A phenylalanine on one of the target's helices lies at the centre of this site, flanked by small and hydrophobic side chains, with strands and loops close by. The target is a DUF4440 domain-containing protein from Rhodobacterales, possibly just one domain of it, and the binder is a helical minibinder of 87 residues. All structures and outcomes here were computed, and none was measured.

Target sequence: METSMIFPLRSCAVVAFSAIATFAQAGAPDDIAARNSQFETAFNSGNASGVAALYTPDAVVMPPSAAPIEGREGISALWQSFIDAGAADLHLVRSDLEVLGDTANEAGTLSLTVPDGNGGRATFNGKYIVIWKRLDDVWHLDRDIWNETPSE

Starting binder: QSLEELFKEFEDLDLAGFIKGFAALLAKYKKKAKEAPDPEEKKYYREEYYRLLKKLKYIGEREFGSRLLNLILAALENKYAIDDDDD

Predicted complex (target, then binder):
Amino acid sequence: METSMIFPLRSCAVVAFSAIATFAQAGAPDDIAARNSQFETAFNSGNASGVAALYTPDAVVMPPSAAPIEGREGISALWQSFIDAGAADLHLVRSDLEVLGDTANEAGTLSLTVPDGNGGRATFNGKYIVIWKRLDDVWHLDRDIWNETPSE
Amino acid sequence: QSLEELFKEFEDLDLAGFIKGFAALLAKYKKKAKEAPDPEEKKYYREEYYRLLKKLKYIGEREFGSRLLNLILAALENKYAIDDDDD
């Protein structure tokens, strides 16, 4: 319903409503970006339990070609297994974000590296969808799916 | 525990369990071969290591076939390579 008037009817109340709505929308994208930075920092410092803490208690992670993993304990075990194998240099880049109340839909790309056996590192490049939930004013990953982006 | 029973257990693991078990088993047999007191026992554990590696890679590809898993398993194979310490 398009009842909000952006242009003034010579009323300060109309301007106030517009300003409030603008501030509410601007907060969530930056807050989610901060959570993604925390994800990178936890993973890249070898802190699998710190990564798992960024998810909701009932979160589901869906790795490529594997059964879904539910809950923080299983999620922590998954990321620990990657870290223990030497996975590092995780980098997350947002491509798109749609925020609707306490839910957000994020699309993006990821990269990480793994030792290659020749003294160097092989790169994995992928793409993801994350469904975010805001619980107690903190954004958490609730659904997390990714797969490989083929090389050109 | 027989090798057949062991491989059946790996077929039932989730992704994290498979990766962890793969690493643990390679590390175990590498250690046994390194610590073996004589050449015949060392050869036995070396041969078992390669038999396990071949079968587990087959199971992993069948159950979880993905480039990411392949990179992870290759990294673990290199980390626990049996021949880099003794030869």
């Amino acid at each position: 319903m398009e009842t909000s008037m952006i242009f003034p009817l010579r009323s300060c109340a109309v301007v106030a409503f517009s300003a409030i709505a603008t501030f509410a929308q601007a907060g969530a994208p930056d807050d989610i970006a901060a959570r993604n930075s925390q994800f990178e920092t936890a993973f890249n410092s070898g802190n699998a339990s710190g990564v798992a803490a960024l998810y909701t208690p009932d979160a589901v992670v869906m790795p490529p070609s594997a059964a879904p993993i539910e809950g923080r304990e299983g999620i922590s075990a998954l990321w620990q297994s990657f870290i223990d194998a030497g996975a590092a240099d995780l980098h997350l880049v947002r491509s798109d974000l749609e925020v609707l109340g306490d839910t957000a839909n994020e699309a993006g790309t990821l990269s990480l590296t793994v030792p290659d056996g020749n003294g160097g590192r092989a790169t994995f490049n992928g793409k993801y969808i994350v469904i975010w939930k805001r619980l107690d004013d903190v954004w958490h990953l609730d659904r997390d799916i990714w797969n490989e982006t083929p090389s050109e | 525990q027989s090798l057949e029973e062991l491989f059946k257990e790996f077929e039932d693991l989730d992704l994290a369990g498979f990766i962890k078990g793969f690493a643990a088993l390679l590390a175990k047999y590498k250690k046994k071969a390194k610590e073996a007191p004589d050449p015949e026992e060392k050869k036995y554990y070396r041969e078992e290591y390669y038999r396990l590696l071949k079968k587990l890679k087959y199971i992993g590809e069948r159950e979880f076939g993905s480039r990411l898993l392949n990179l992870i398993l290759a990294a673990l194979e290199n980390k626990y390579a049996i021949d880099d310490d003794d030869d």

That phenylalanine is the target's F82. In the starting model, the binder's I19, from helix 2, and L68 and I72, from helix 4, converged on it. Binder L68 also reached the target's F124 and W146, while binder R67 formed a salt bridge with target E148. Every change below was made in the binder, and each mutant was built from the current lead and compared with it.

## Mutant 1: G65N and I72L

Binder G65, in the loop before helix 4, made a backbone hydrogen bond to the target's S65, and I72 rested against target F82 and A85. With G65N and I72L together, predicted binding was stronger, and this mutant became the current lead.

N65 kept the backbone bond, and L72 added target V114 to its partners. Binder F64 and R67 gained hydrogen bonds involving backbone, to target S65 and T123 respectively, while binder L71 lost target F124. Leucine branches farther from the backbone than isoleucine and may span this hydrophobic patch better, but neither change can be credited alone.

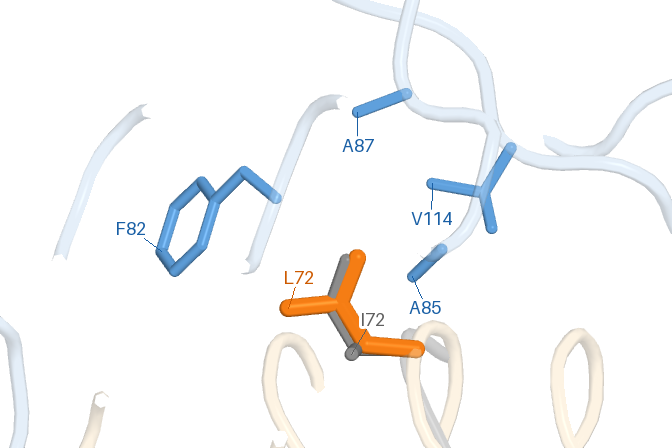
I72L beside target F82, A85, A87 and V114, with the old side chain in gray, the new one in orange and the target's residues in blue. Throughout, dashed lines are the polar contacts of just the one model drawn; the text goes by what most predictions agree on, which may be fewer bonds.

## Mutant 2: F64E and S66I

F64, on binder helix 3, lay against the target's A66 and made a backbone bond to its S65. The binder's loop residue S66 only grazed target P64 and S65. Combining F64E with S66I made the modelled interaction far weaker.

No reliable bound arrangement emerged. A carboxylate is a poor substitute for a ring against alanine, and isoleucine may have strained the loop, so either could have been responsible.

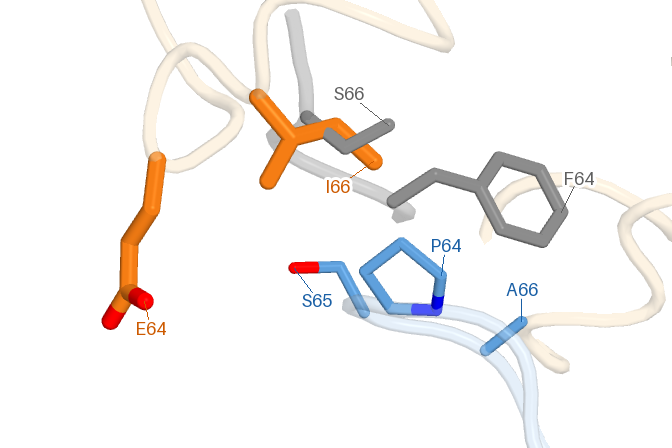
F64E and S66I near target P64, S65 and A66.

## Mutant 3: L76I

Binder L76, on helix 4, touched the target's A85. The L76I mutant ranked about level with the current lead and was not kept.

Isoleucine held the same contact, suggesting that either isomer can cover that small methyl group. Binder L71 regained target F124, while binder A16 lost target L78 and binder K79 lost its hydrogen bond to the backbone of target D84.

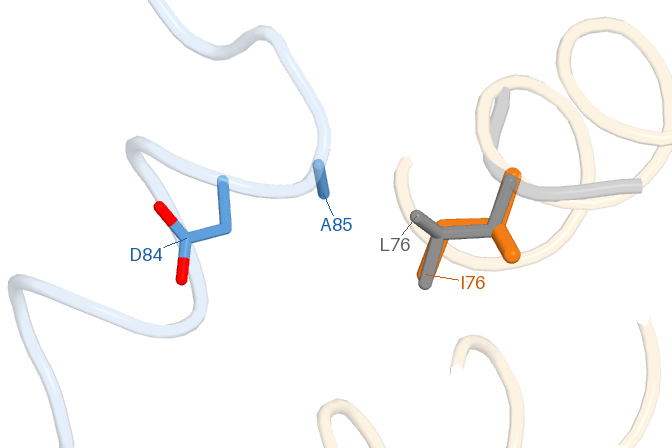
L76I next to target D84 and A85.

## Mutant 4: F7Y

F7, on binder helix 1, had no steady contact with the target. F7Y left predicted affinity essentially unchanged, and the current lead stayed.

The tyrosine made no lasting contact either, although binder L68 picked up target P64. The added hydroxyl was probably too remote to matter.

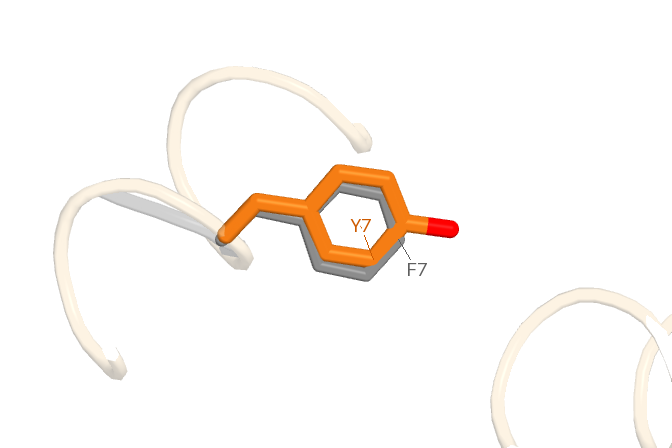
F7Y, with no target residue close enough to be drawn.

## Mutant 5: A75M

Binder A75, on helix 4, sat against P115 in the target. A75M was predicted to weaken binding sharply.

The mutant could not be placed on the target with confidence. Alanine lets a helix approach its partner closely, and the likeliest reading is that methionine's long side chain had no room.

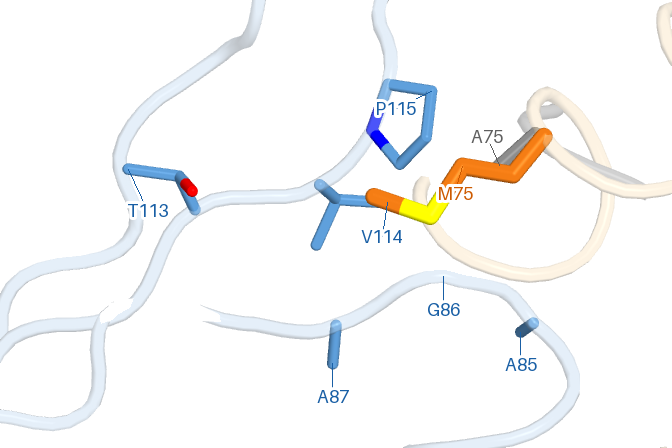
A75M laid onto the current lead's pose, among target A85, G86, A87, T113, V114 and P115.

## Mutant 6: Y58K and L76I

Here Y58K, at a helix 3 position with no steady target contact, was paired with L76I, where leucine touched the target's A85. Predicted binding was about the same, and neither change was carried forward.

K58 found no regular partner, I76 still met target A85, and binder K79 again lost its bond to target D84. Since L76I alone had been neutral, Y58K appeared to be harmless too.

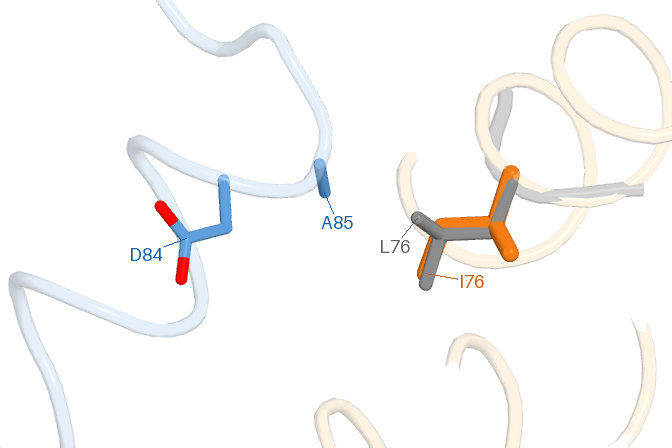
L76I, from the double mutant, beside target D84 and A85.

## Mutant 7: A16S

On helix 2, the binder's A16 contacted the target's A77 and L78. A16S made little difference to the modelled interaction, so alanine stayed.

Serine kept target A77 but lost target L78. It is nearly as small as alanine, which probably allowed the helices to stay close despite its polarity.

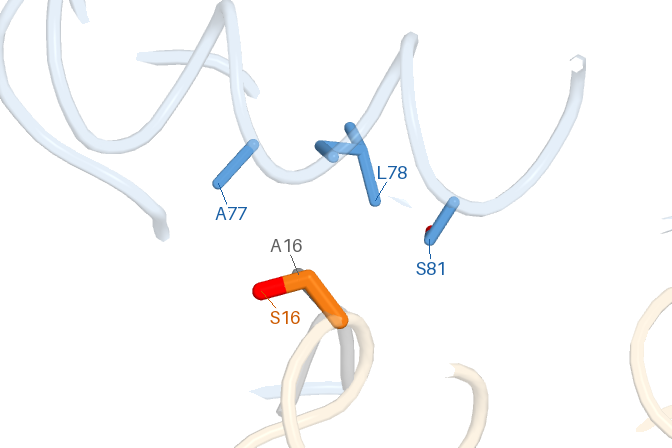
A16S facing target A77, L78 and S81.

## Mutant 8: L71K and L72I

Binder L71 leaned on the target's V114, and L72 on its F82, A85 and V114. When L71K was combined with the reversion L72I, predicted affinity decreased steeply.

K71 lay along target T123 and F124, and I72 retained only F82 and A85, so both had let go of V114. Binder R67 lost its bond to target T123, while binder N78 gained one to the backbone of target D116. Uncovering the valine and bringing a charge to a hydrophobic surface plausibly explain the drop, though the shares cannot be separated.

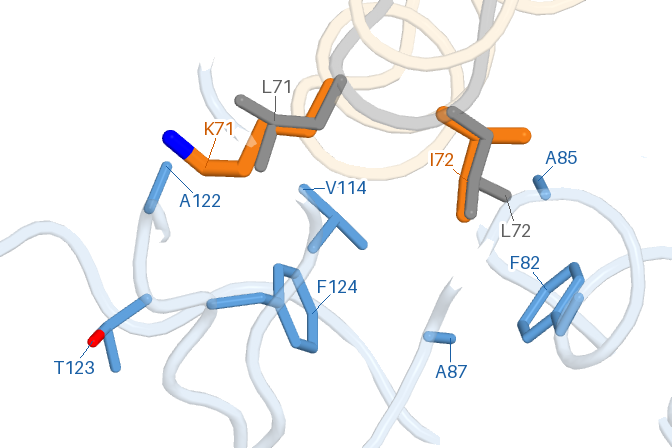
L71K and L72I with target F82, A85, V114, T123 and F124.

## Mutant 9: L15Y and E63D

Binder L15, on helix 2, nestled among the target's P63, A66 and L78, and in this comparison also reached F82. Binder E63, on helix 3, just brushed target S65. The mutant carrying L15Y and E63D ranked far worse.

Both new residues kept the old partners, but binder A16 lost target L78 and binder N65 lost its bond to target S65. The larger tyrosine may have wedged its neighbours away, although E63D could have contributed.

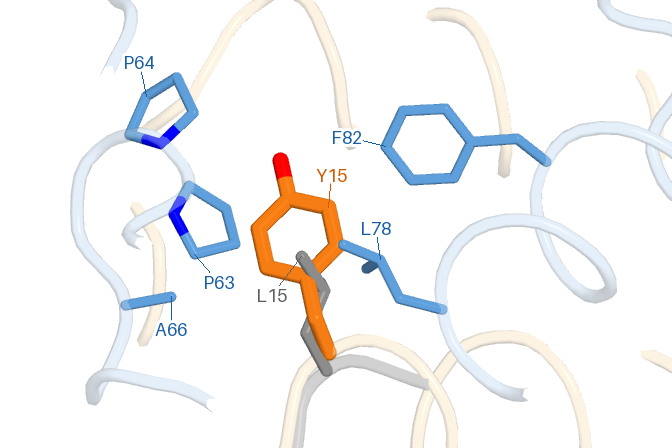
L15Y amid target P63, P64, A66, L78 and F82.

## Mutant 10: E63R

E63R reversed the charge of the binder glutamate that skimmed the target's S65. The modelled interaction got stronger, and this mutant became the current lead, carrying N65, L72 and R63.

Arginine made only the same glancing contact, so the contacts do not explain the gain. A longer-range electrostatic effect is possible, since the target is acidic overall.

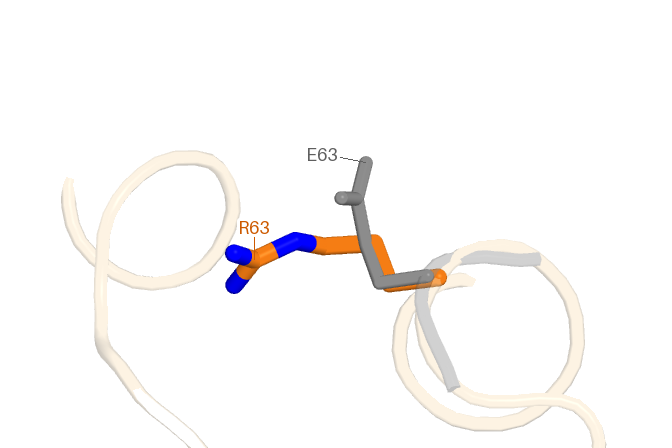
E63R, with no target residue near enough to be drawn.

## Mutant 11: I19N

Binder I19, on helix 2, covered the target's S81 and F82. With I19N, predicted binding was much weaker.

Asparagine stayed against target S81 and hydrogen-bonded to it, but left F82. Binder L68 and A75 picked up target P64 and A85 respectively. The new bond apparently could not repay the loss of hydrophobic cover on the aromatic ring.

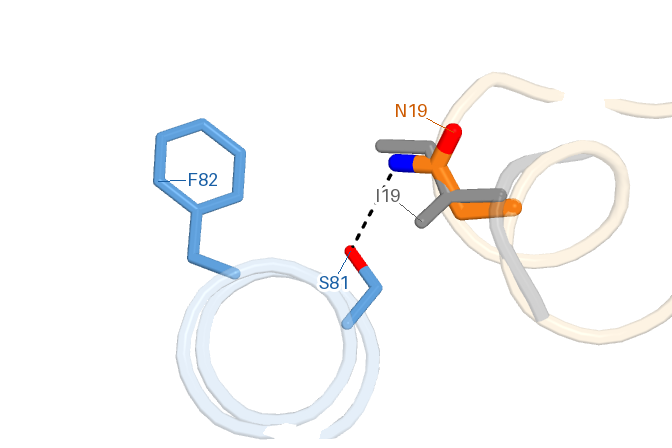
I19N opposite target S81 and F82.

## Mutant 12: A75L and L76Y

These helix 4 neighbours, A75 and L76, touched the target's P115 and A85 respectively. With A75L and L76Y, predicted affinity decreased drastically.

No dependable pose was found. Both changes added bulk, and crowding at position 75 would agree with the methionine result, but this pair alone could not assign the blame.

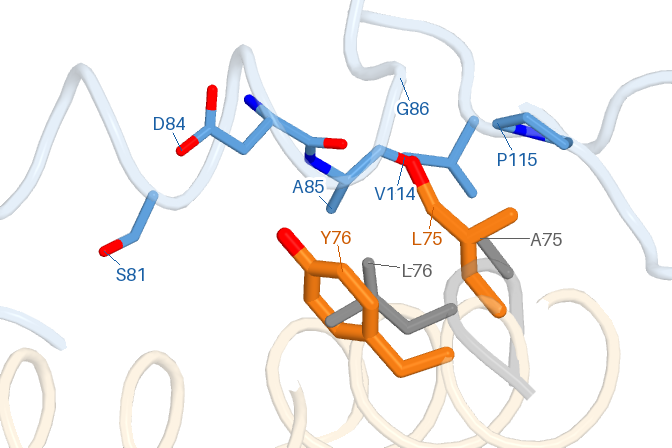
A75L and L76Y near target S81, D84, A85, V114 and P115.

## Mutant 13: L76Y

L76Y was then made by itself, replacing the leucine that met the target's A85. It ranked worse than the current lead, though less severely than the double mutant.

The tyrosine lay against target D84 and A85 and hydrogen-bonded to the backbone of both, and binder N78 gained a bond to the backbone of target D116. Binder A75, however, came off target P115, so the ring may have shifted the helix out of its close fit. The milder outcome also implied that A75L had done damage of its own.

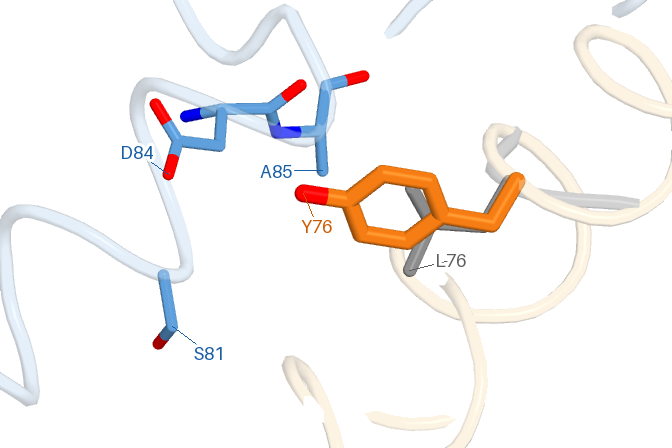
L76Y alongside target S81, D84 and A85.

## Mutant 14: L15R

L15R put arginine where binder L15 fitted among the target's P63, A66 and L78. The modelled interaction became much weaker.

The prediction settled on no convincing complex. These nonpolar target residues offer nothing to balance a buried charge, and arginine was probably too long as well.

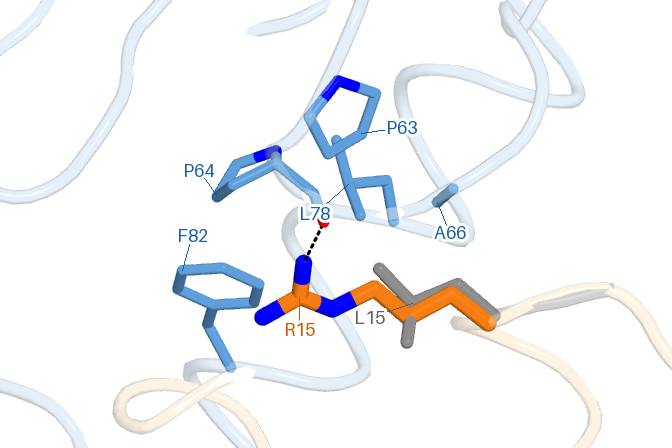
L15R surrounded by target P63, P64, A66, L78 and F82.

## Mutant 15: N78Q and K79H

Late in helix 4, binder N78 touched the target's G117, and K79 hydrogen-bonded to the backbone of target D84. Together, N78Q and K79H were predicted to weaken binding greatly.

Q78 kept target G117 and added a bond to its backbone, H79 had no steady partner, and binder L15 gained target F82. The lysine's bond had disappeared in the L76I mutants without penalty, so the contacts leave this drop largely unexplained. Losing a positive charge near an aspartate may have mattered.

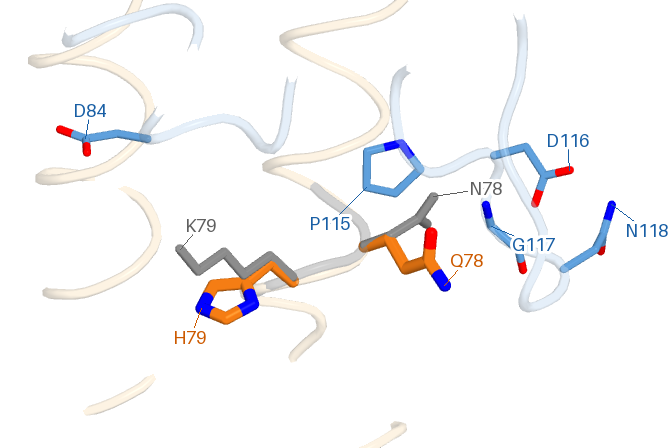
N78Q and K79H near target D84, P115, D116, G117 and N118.

## Mutant 16: L15K and K79R

L15K replaced the binder leucine held by target P63, A66 and L78, and K79R replaced the lysine bonded to target D84. This mutant ranked far below the current lead.

It yielded no trustworthy pose. K79R preserves the charge, whereas L15K echoes L15R by putting a cation in a nonpolar pocket, which makes it the likelier cause, though it was not isolated.

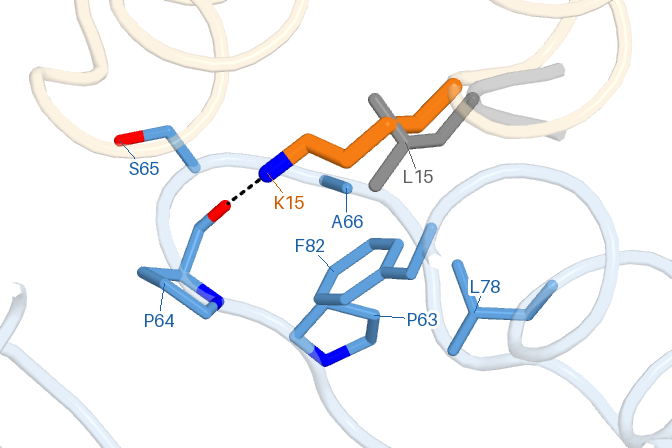
L15K among target P63, P64, S65, A66, L78 and F82.

## Mutant 17: N78G

N78G removed the binder side chain that touched the target's G117. Predicted affinity held about steady, and the change was not adopted.

Glycine made no persistent contact, suggesting that the asparagine's contact with this target loop contributed little.

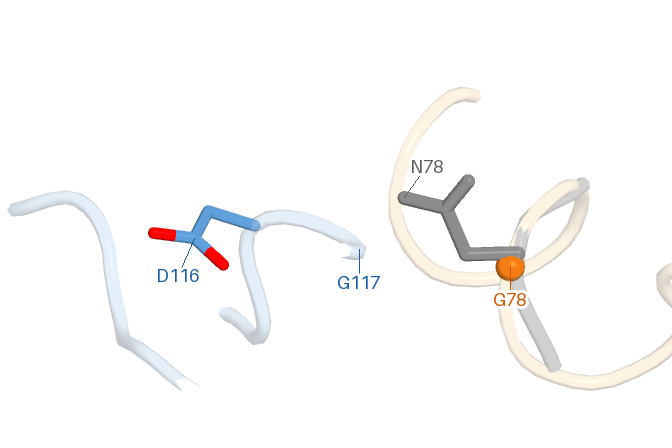
N78G beside target D116 and G117.

## The final design

The best design was mutant 10, carrying E63R, G65N and I72L. It ranked far better than the start, and its predicted interface was confident.

Final binder: QSLEELFKEFEDLDLAGFIKGFAALLAKYKKKAKEAPDPEEKKYYREEYYRLLKKLKYIGERRFNSRLLNLLLAALENKYAIDDDDD

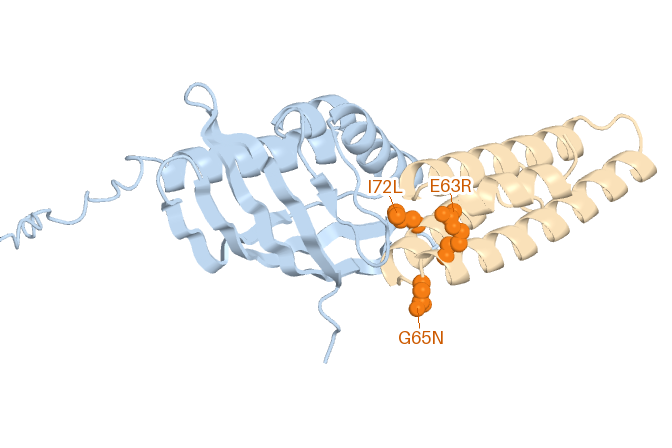
The whole final complex, with the target in pale blue, the binder in pale orange and the side chains that differ from the start as orange spheres.

## What this target wants

The predictions favor a close hydrophobic fit around the target's F82. On binder helix 2, they favor leucine at 15 against target P63, A66 and L78, a small residue at 16, and isoleucine at 19 over F82. On helix 4, they favor leucines at 68, 71 and 72 to cover target F82, F124, W146 and V114, alanine at 75 against P115, and leucine or isoleucine at 76 against A85.

At the rim, the best model kept binder F64 on target A66, backbone bonds from binder F64 and N65 to target S65, the salt bridge from binder R67 to target E148, and binder K79 near target D84. R67 and L68 were never varied, so their roles rest on the models alone. Arginine was preferred to glutamate at binder position 63, while positions 7, 58 and 78 each tolerated a substitution.

The predictions argue against charge at binder position 15, a polar residue at 19, anything bulky at 75 and tyrosine at 76, and, less certainly, against tyrosine at 15 or charge at 64 and 71. New hydrogen bonds did not rescue mutants that gave up snug nonpolar contacts.